# Editing a Minibinder Along a Target Strand

A phenylalanine sits in an exposed strand near the start of our target, offering an aromatic ring among lysine and threonine neighbours. The target is a fluoroacetyl-CoA-specific thioesterase-like domain-containing protein from Bacteroidales, possibly just one domain of it.

Here is the target: MLIFMKTFTQTIHVDSSMTASKLGSGSLNVFATPAMVAWMENTAILSIENLEEGQTTVGIEINVKHLKASKVSEEITFTSTLIRQEKRIYEFEITAHDSKSNLIGSATHKRATVEIERFMRKLDK

And here is our starting design, a 64-residue minibinder: DKSKKIYYEIYAKLLNGKIFDVSVYKYVNGKQRSKTEYEVEKEKLDEFLKRFEGKDVEVVINEN

Predicted complex (target, then binder):
């Protein structure tokens, strides 16, 4: 591959739609674990550039540690690193840091390339 | 949003005479929105940079 993306990094602000109390994953007004996981997956997805027309990836595994709580309005920076690509399987390491560079979460993540039409047809039976 | 200004900074450093290590920073209203790192074969750097034609971008290339 003559042009290869190694890492992708993005920053988000935690808002009230992303809190544990809002999402029902806890009682506190803090950045929810499932919201962090969604942003981790989104970051990995955005790092994938070489899919063919009619293809996408689906998440098949994610192993997450949520290491530090974050308040609404905090900036969280997500970094996805491609550690292995073999045929249709992508493997990532993903980190999340706050604006003080504290590690707030980490994950390993696997995604599989699928053909969109075929994948959706299987869901219909 | 009409008030948003999108600007890119691209830094390309040649490694071992063959591969550029390329960092692309995206800024929105003066604030870094994302950073993407690439490995780009030396012969493909011009093709890579064509992705940014027409955009507000600064490119720094180091071949040392």
């Amino acid at each position: 591959m003559l042009i290869f993306m190694k890492t992708f990094t993005q920053t988000i602000h935690v808002d009230s739609s992303m809190t544990a109390s809002k999402l029902g994953s806890g009682s506190l007004n803090v950045f929810a674990t499932p919201a962090m996981v969604a942003w981790m997956e989104n970051t990995a997805i955005l790092s994938i550039e070489n899919l063919e027309e009619g293809q996408t990836t689906v998440g098949i595994e994610i192993n997450v540690k949520h290491l530090k709580a974050s308040k609404v309005s905090e900036e969280i920076t997500f970094t996805s690193t491609l550690i292995r690509q073999e045929k249709r399987i992508y493997e990532f390491e993903i980190t999340a840091h706050d604006s003080k560079s504290n590690l707030i979460g980490s994950a390993t993540h696997k995604r599989a390339t699928v053909e969109i039409e075929r994948f959706m047809r299987k869901l219909d039976k | 949003d009409k008030s948003k200004k999108i600007y890119y900074e691209i830094y390309a450093k040649l490694l071992n005479g063959k591969i550029f290590d390329v960092s692309v920073y995206k800024y929105v209203n003066g604030k870094q929105r994302s950073k993407t790192e690439y490995e780009v074969e030396k012969e493909k750097l011009d093709e890579f940079l064509k992705r940014f034609e027409g955009k507000d971008v600064e490119v720094v290339i180091n071949e040392n």

That phenylalanine is the target's Phe8. The binder lays its third strand alongside, pairing through backbone hydrogen bonds from target Leu2 to Thr9, while its first helix reaches Leu2, Ile3 and Glu49.

Every structure and outcome here is a prediction, with no measured affinity behind it. Each trial edits the binder and is compared with the baseline, the best design so far.

## 1. Glutamate 37 to arginine

Binder Glu37 pairs its backbone with target Lys6 and Thr7, and also hydrogen bonds to Thr7 through its side chain. With arginine here, predicted affinity decreases. The model no longer places the binder reliably, perhaps because a positive charge is unwelcome beside Lys6. We keep the baseline.

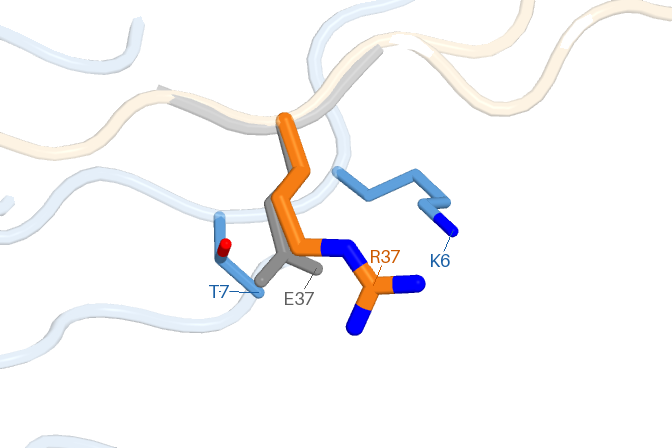
Glutamate 37 to arginine, laid onto the baseline pose near Lys6 and Thr7, with the old side chain gray, the new one orange and target residues blue. These views use one predicted model apiece and draw its polar contacts as dashes; the discussion ignores those that don't recur across predictions.

## 2. Aspartate 21 to glutamine

From the binder's second strand, Asp21 forms a salt bridge with target Lys6. Swap in glutamine, and computed binding holds steady. Gln21 finds no lasting partner, and binder Ser34 loses touch with target Gln10. The salt bridge seems dispensable, as exposed ones often are, but with nothing gained the baseline stays.

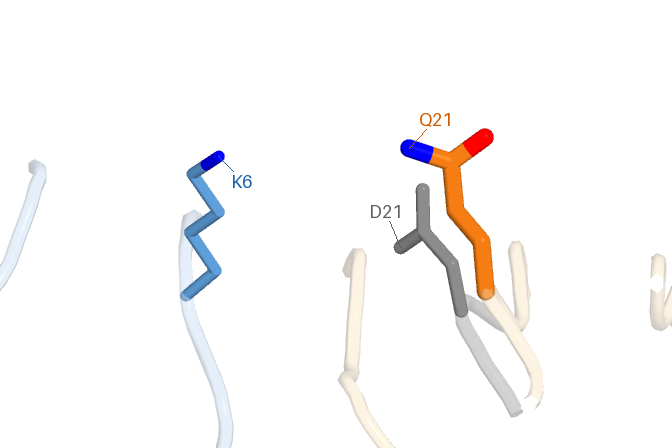
Aspartate 21 to glutamine, shown with target Lys6.

## 3. Tyrosine 38 to lysine, glutamate 39 to threonine

Binder Tyr38 rests against target Phe4, Met5 and Glu49, and hydrogen bonds to Glu49. Its neighbour Glu39 pairs with the Phe4 backbone and leans on Lys6. Together, these edits are predicted to impair binding severely. No dependable arrangement emerges. Losing the broad ring is a plausible cause, though we cannot separate the edits, and both are dropped.

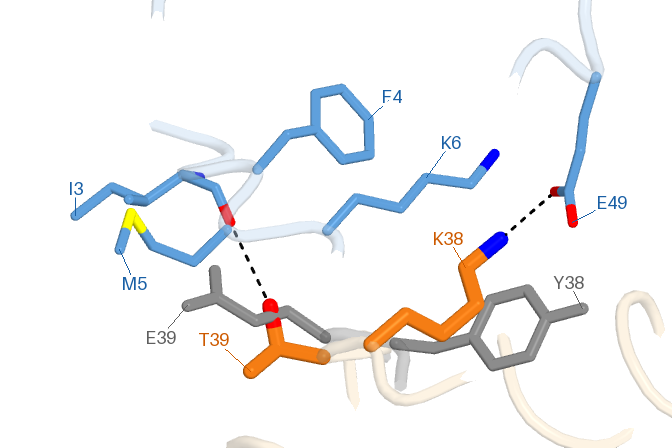
Tyrosine 38 to lysine and glutamate 39 to threonine, beside target Phe4, Met5, Lys6 and Glu49.

## 4. Glutamate 37 to leucine, tyrosine 38 to phenylalanine

Here binder Glu37, the partner of target Lys6 and Thr7, becomes leucine, while Tyr38 loses the hydroxyl that reaches target Glu49. This variant is expected to be a much weaker binder. Its placement is uncertain. Neither new side chain can hydrogen bond, which may explain the loss, but either edit could be responsible. We keep neither.

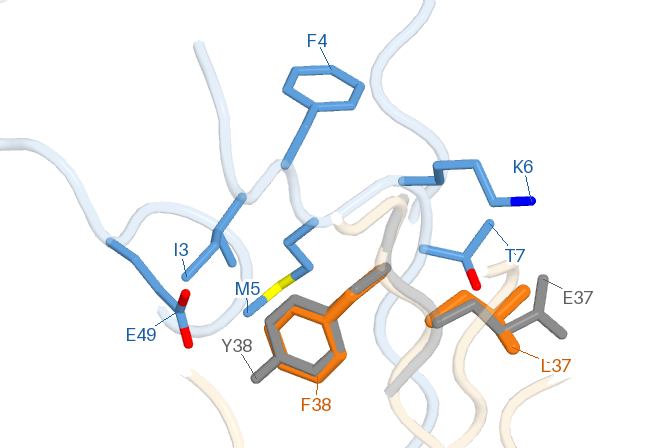
Glutamate 37 to leucine and tyrosine 38 to phenylalanine, laid onto the baseline pose near target Met5, Lys6, Thr7 and Glu49.

## 5. Serine 3 to asparagine, glutamate 39 to tyrosine

Binder Ser3 lies in a loop with no regular target contact, whereas Glu39 meets target Phe4 and Lys6. After both edits, predicted affinity is essentially unchanged. Asn3 stays out of the interface, Tyr39 preserves the old contacts, and binder Glu37 now rests against Lys6 in a salt bridge. Position 39 apparently needs no negative charge. The baseline stands.

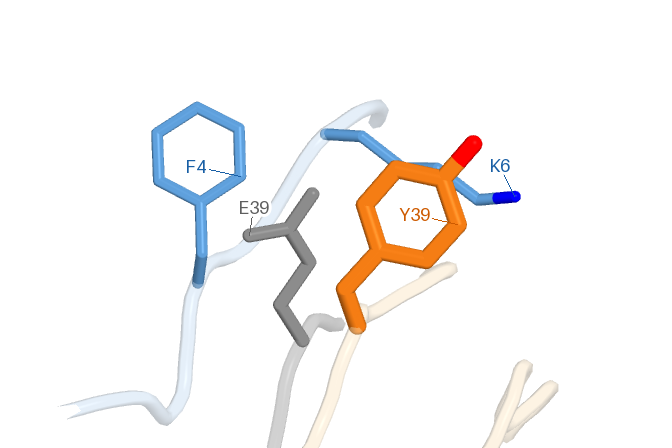
Glutamate 39 to tyrosine, with target Phe4 and Lys6.

## 6. Lysine 35 to leucine

Binder Lys35 holds target Thr9 through its backbone alone. Leucine performs about equally in silico. The same backbone pairing survives, and the new side chain adds no contact, which probably explains the tie. We stay with lysine.

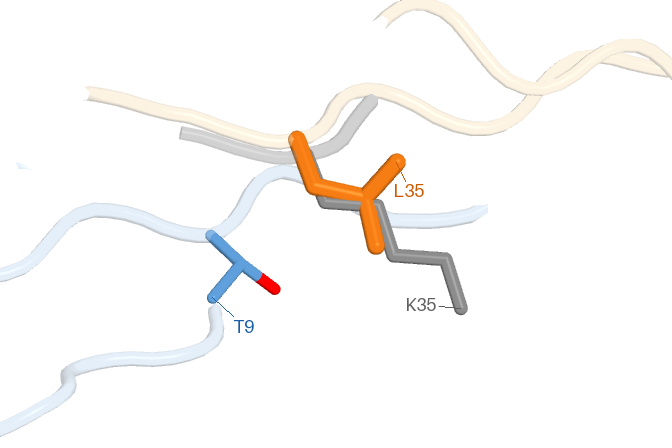
Lysine 35 to leucine, opposite target Thr9.

## 7. Lysine 35 to glutamine

Now the same binder lysine, paired with target Thr9, becomes polar and neutral. Computed binding hardly moves. Gln35 retains the pairing, although binder Glu37 loses its side-chain hydrogen bond to target Thr7. Neither that bond nor the lysine's charge looks essential, and the baseline remains.

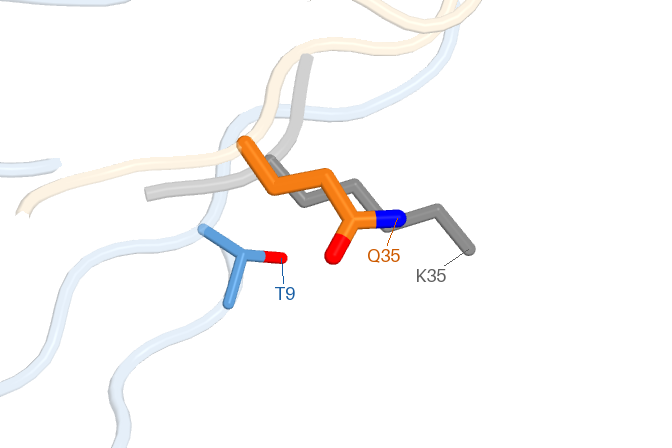
Lysine 35 to glutamine, next to target Thr9.

## 8. Tyrosine 38 to alanine

This edit trims binder Tyr38, which covers target Phe4, Met5 and Glu49, to a methyl group. Computed binding goes down. The model cannot settle on a complex, suggesting that the ring and its hydroxyl help anchor the strand. Tyrosine stays.

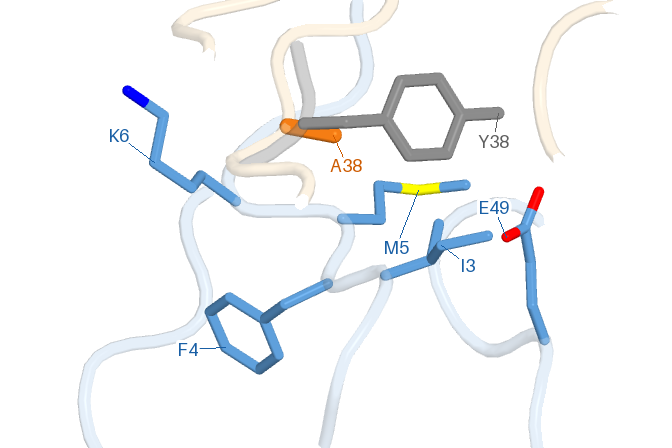
Tyrosine 38 to alanine, laid onto the baseline pose by target Phe4, Met5 and Glu49.

## 9. Glutamine 32 to phenylalanine

Binder Gln32 sits early in the third strand, with no persistent target contact. With phenylalanine, predicted affinity increases. The ring settles against target Thr11, although binder Ser34 lets go of target Gln10. Threonine offers a methyl group, so the likely gain is nonpolar contact that lengthens the interface. Phe32 enters the baseline.

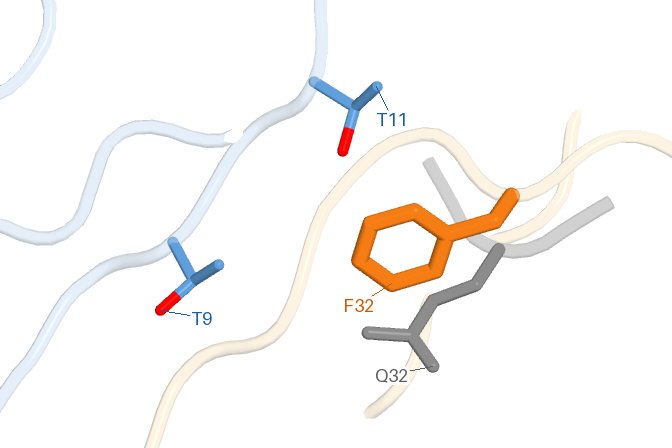
Glutamine 32 to phenylalanine, with target Thr9 and Thr11.

## 10. Serine 34 to valine

Binder Ser34 lies against the ring of target Phe8. Valine here is predicted to impair binding sharply. The binder has no reliable position afterwards. A hydrophobic group might seem a natural partner for Phe8, but the space may be too tight, or the serine hydroxyl may matter. We retain serine.

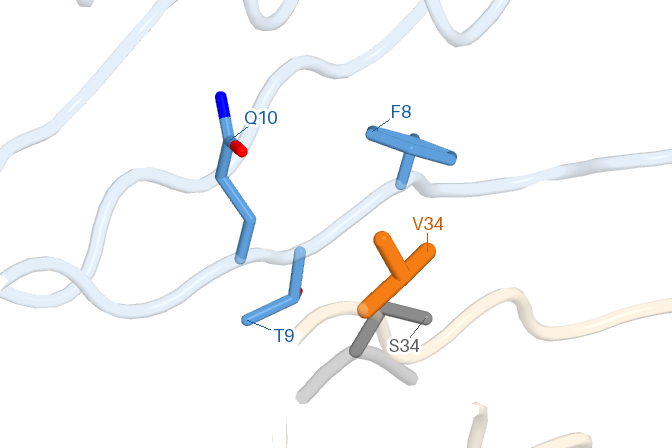
Serine 34 to valine, beside target Phe8, Thr9 and Gln10.

## 11. Tyrosine 38 to isoleucine

Binder Tyr38, spanning target Phe4, Met5 and Glu49, now becomes a branched aliphatic residue. The variant underperforms in silico. Ile38 touches only target Ile3, binder Phe48 loses that same residue, and binder Glu41 loses its backbone pairing with target Leu2. Hydrophobicity without tyrosine's shape and reach seems insufficient, so the edit is discarded.

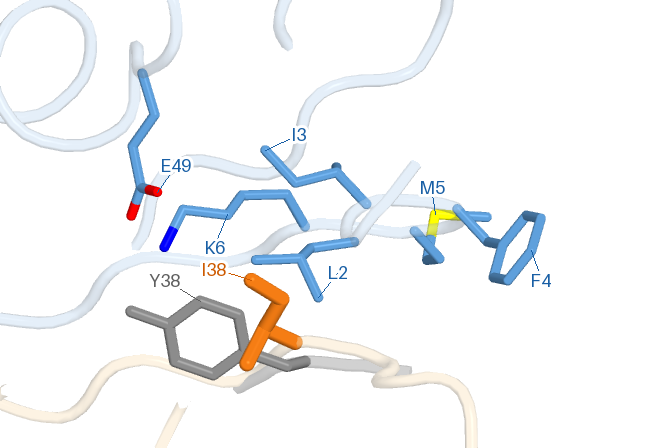
Tyrosine 38 to isoleucine, among target Ile3, Phe4, Met5 and Glu49.

## 12. Tyrosine 38 to phenylalanine

This time the only change is removal of the binder's Tyr38 hydroxyl, its link to target Glu49. We get what is expected to be a weaker binder. Phe38 still lies against target Phe4, Met5 and Glu49, but the hydrogen bond is gone. That makes a clean case that the hydroxyl contributes, and we keep it.

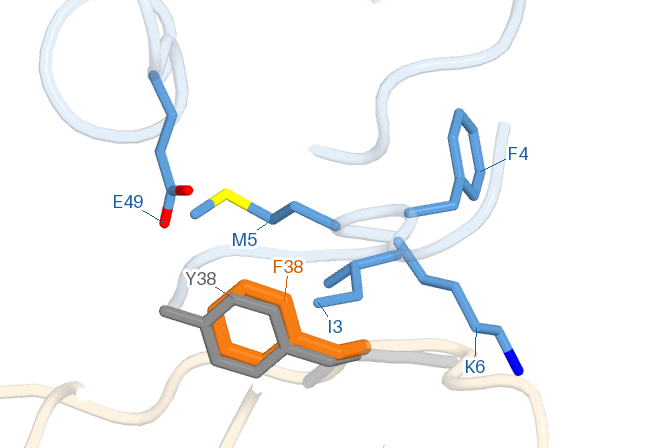
Tyrosine 38 to phenylalanine, facing target Phe4, Met5 and Glu49.

## 13. Aspartate 21 to tyrosine, lysine 35 to valine

Binder Asp21 forms the salt bridge to target Lys6, and Lys35 pairs with target Thr9. With both replaced, predicted affinity decreases. Tyr21 makes no steady contact, while Val35 keeps the pairing and also packs against Thr9. Both positions tolerated other edits earlier, so these contacts do not readily explain the drop. The baseline is unchanged.

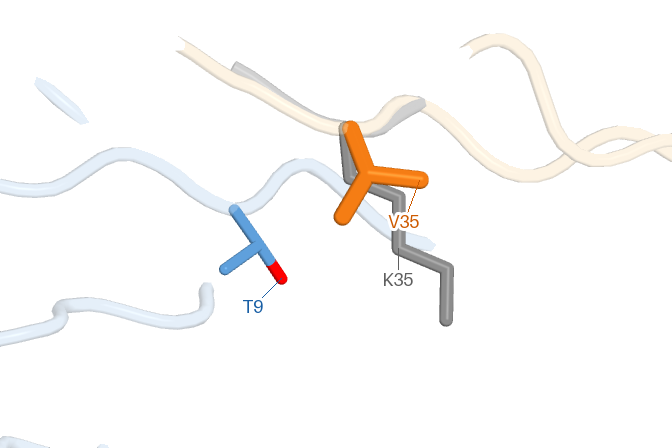
Lysine 35 to valine, alongside target Thr9.

## 14. Serine 34 to leucine, glutamate 41 to valine

Binder Ser34 touches target Phe8. Further along, Glu41 rests on target Met1 and Leu2 and hydrogen bonds to their backbone. Computed binding goes down steeply with this pair. No trustworthy complex results. Crowding at position 34 would fit the earlier valine trial, but the loss of Glu41 may also contribute. Both edits are set aside.

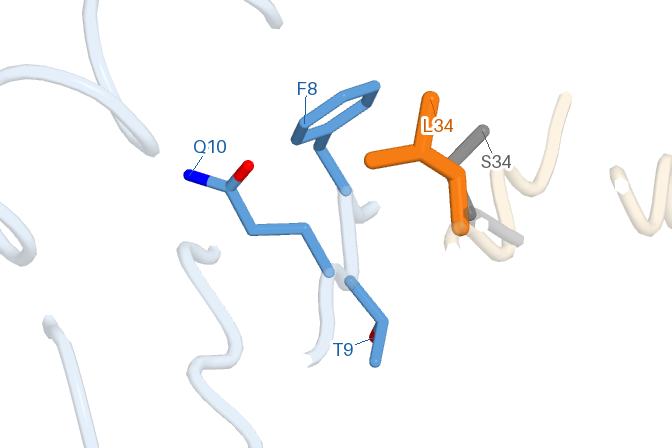
Serine 34 to leucine, near target Phe8, Thr9 and Gln10.

## 15. Threonine 36 to aspartate

Binder Thr36 nestles against target Met5 and Phe8. The aspartate variant underperforms badly in silico. The model loses confidence in where the binder sits, probably because a carboxylate gives up water and gets little back from these nonpolar neighbours. Threonine remains.

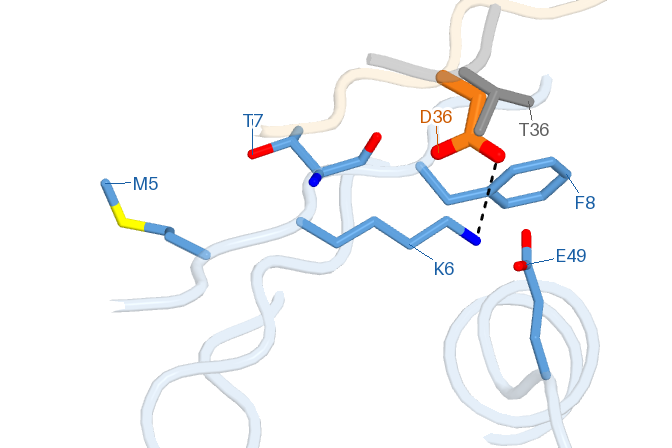
Threonine 36 to aspartate, with target Met5, Phe8 and Glu49.

## 16. Glutamate 37 to arginine, glutamate 39 to tyrosine

These binder glutamates flank target Lys6, with Glu37 also meeting Thr7 and Glu39 pairing with Phe4. Replacing both is predicted to impair binding heavily. Again the placement is unreliable. Arginine was already unfavourable alone, and removing the other nearby acid may leave its repulsion with Lys6 less compensated. Neither edit carries forward.

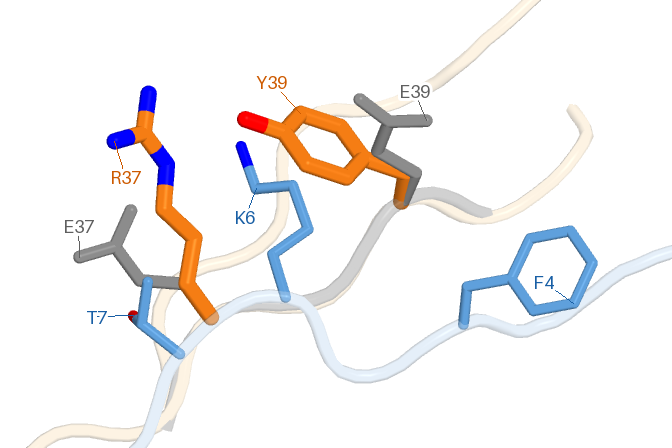
Glutamate 37 to arginine and glutamate 39 to tyrosine, laid onto the baseline pose by target Phe4, Lys6 and Thr7.

## 17. Arginine 33 to serine, tyrosine 38 to arginine

Binder Arg33 only grazes target Thr9, Gln10 and Thr11, while Tyr38 covers Phe4, Met5 and Glu49. With these edits, computed binding goes down. Ser33 just brushes Gln10. Arg38 touches Met5 and forms a salt bridge with Glu49, but loses Phe4, and binder Glu41 loses its pairing with target Leu2. The salt bridge may not replace the ring, although Ser33 could share responsibility. We keep the baseline.

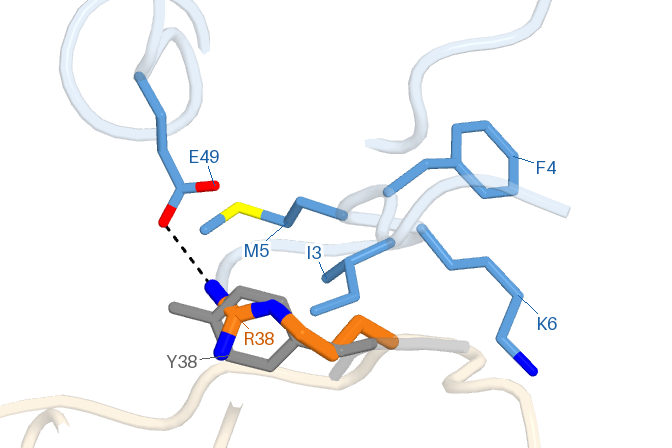
Tyrosine 38 to arginine, near target Phe4, Met5 and Glu49.

## 18. Threonine 36 to alanine, glutamate 39 to tyrosine

Binder Thr36 sits against target Met5 and Phe8, and Glu39 meets Phe4 and Lys6. With this pair, predicted affinity increases greatly. Ala36 still touches Met5 and Phe8, while Tyr39 keeps the old contacts and adds a hydrogen bond to Lys6. Further along, binder Phe32 and Arg33 gain hydrogen bonds to target Thr11, including backbone pairing from Arg33.

Perhaps the smaller alanine lets the strands close together. Tyr39 made little difference in trial 5, but alanine is never tested alone, so the credit belongs to the pair. Both join the baseline.

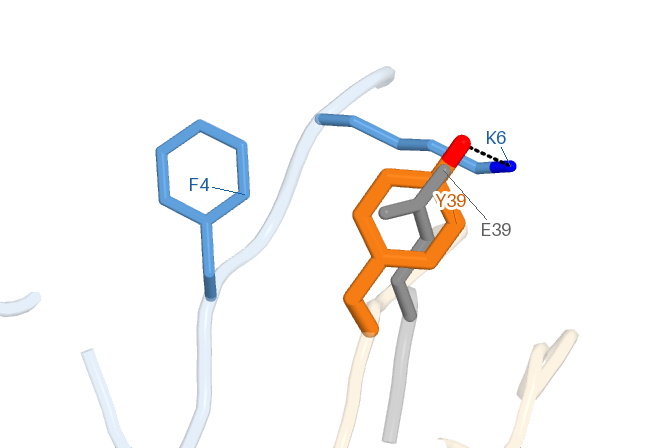
Glutamate 39 to tyrosine, beside target Phe4 and Lys6.

## What this target asks of a binder

Our best design overall is: DKSKKIYYEIYAKLLNGKIFDVSVYKYVNGKFRSKAEYYVEKEKLDEFLKRFEGKDVEVVINEN

It carries glutamine 32 to phenylalanine, threonine 36 to alanine and glutamate 39 to tyrosine. Its interface is modelled with confidence, and it is expected to be a much stronger binder than the starting design.

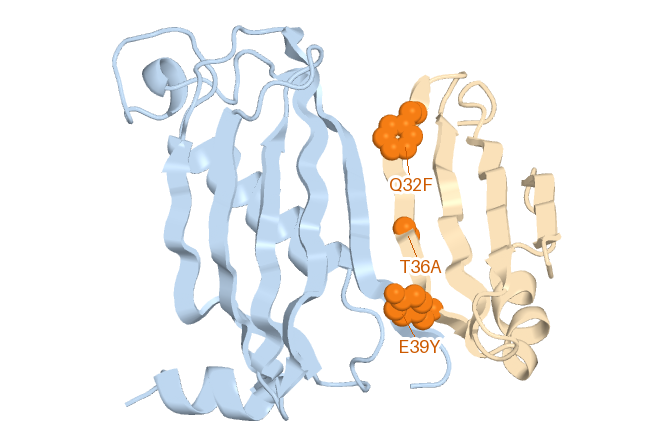
The whole final complex, with the target pale blue, the binder pale orange and side chains that differ from the start as orange spheres.

The predictions favor a binder strand that pairs with the target from Leu2 through Thr11, with phenylalanine at binder position 32 covering the Thr11 end. Facing target Phe8 and Met5, they favor small, uncharged side chains: serine at 34 and alanine at 36, the latter tested together with tyrosine at 39.

At binder position 38, they favor tyrosine over every replacement tried, apparently because it offers both a ring for target Phe4 and Met5 and a hydroxyl for Glu49. Glutamate is preferred at 37, beside target Lys6. Position 35 works mainly through its backbone and accepts leucine or glutamine, while the salt bridge from 21 appears optional.

The changes to avoid, by these predictions, are larger hydrophobic residues at binder position 34, a negative charge at 36, a positive charge at 37, and any loss of the ring or hydroxyl at 38.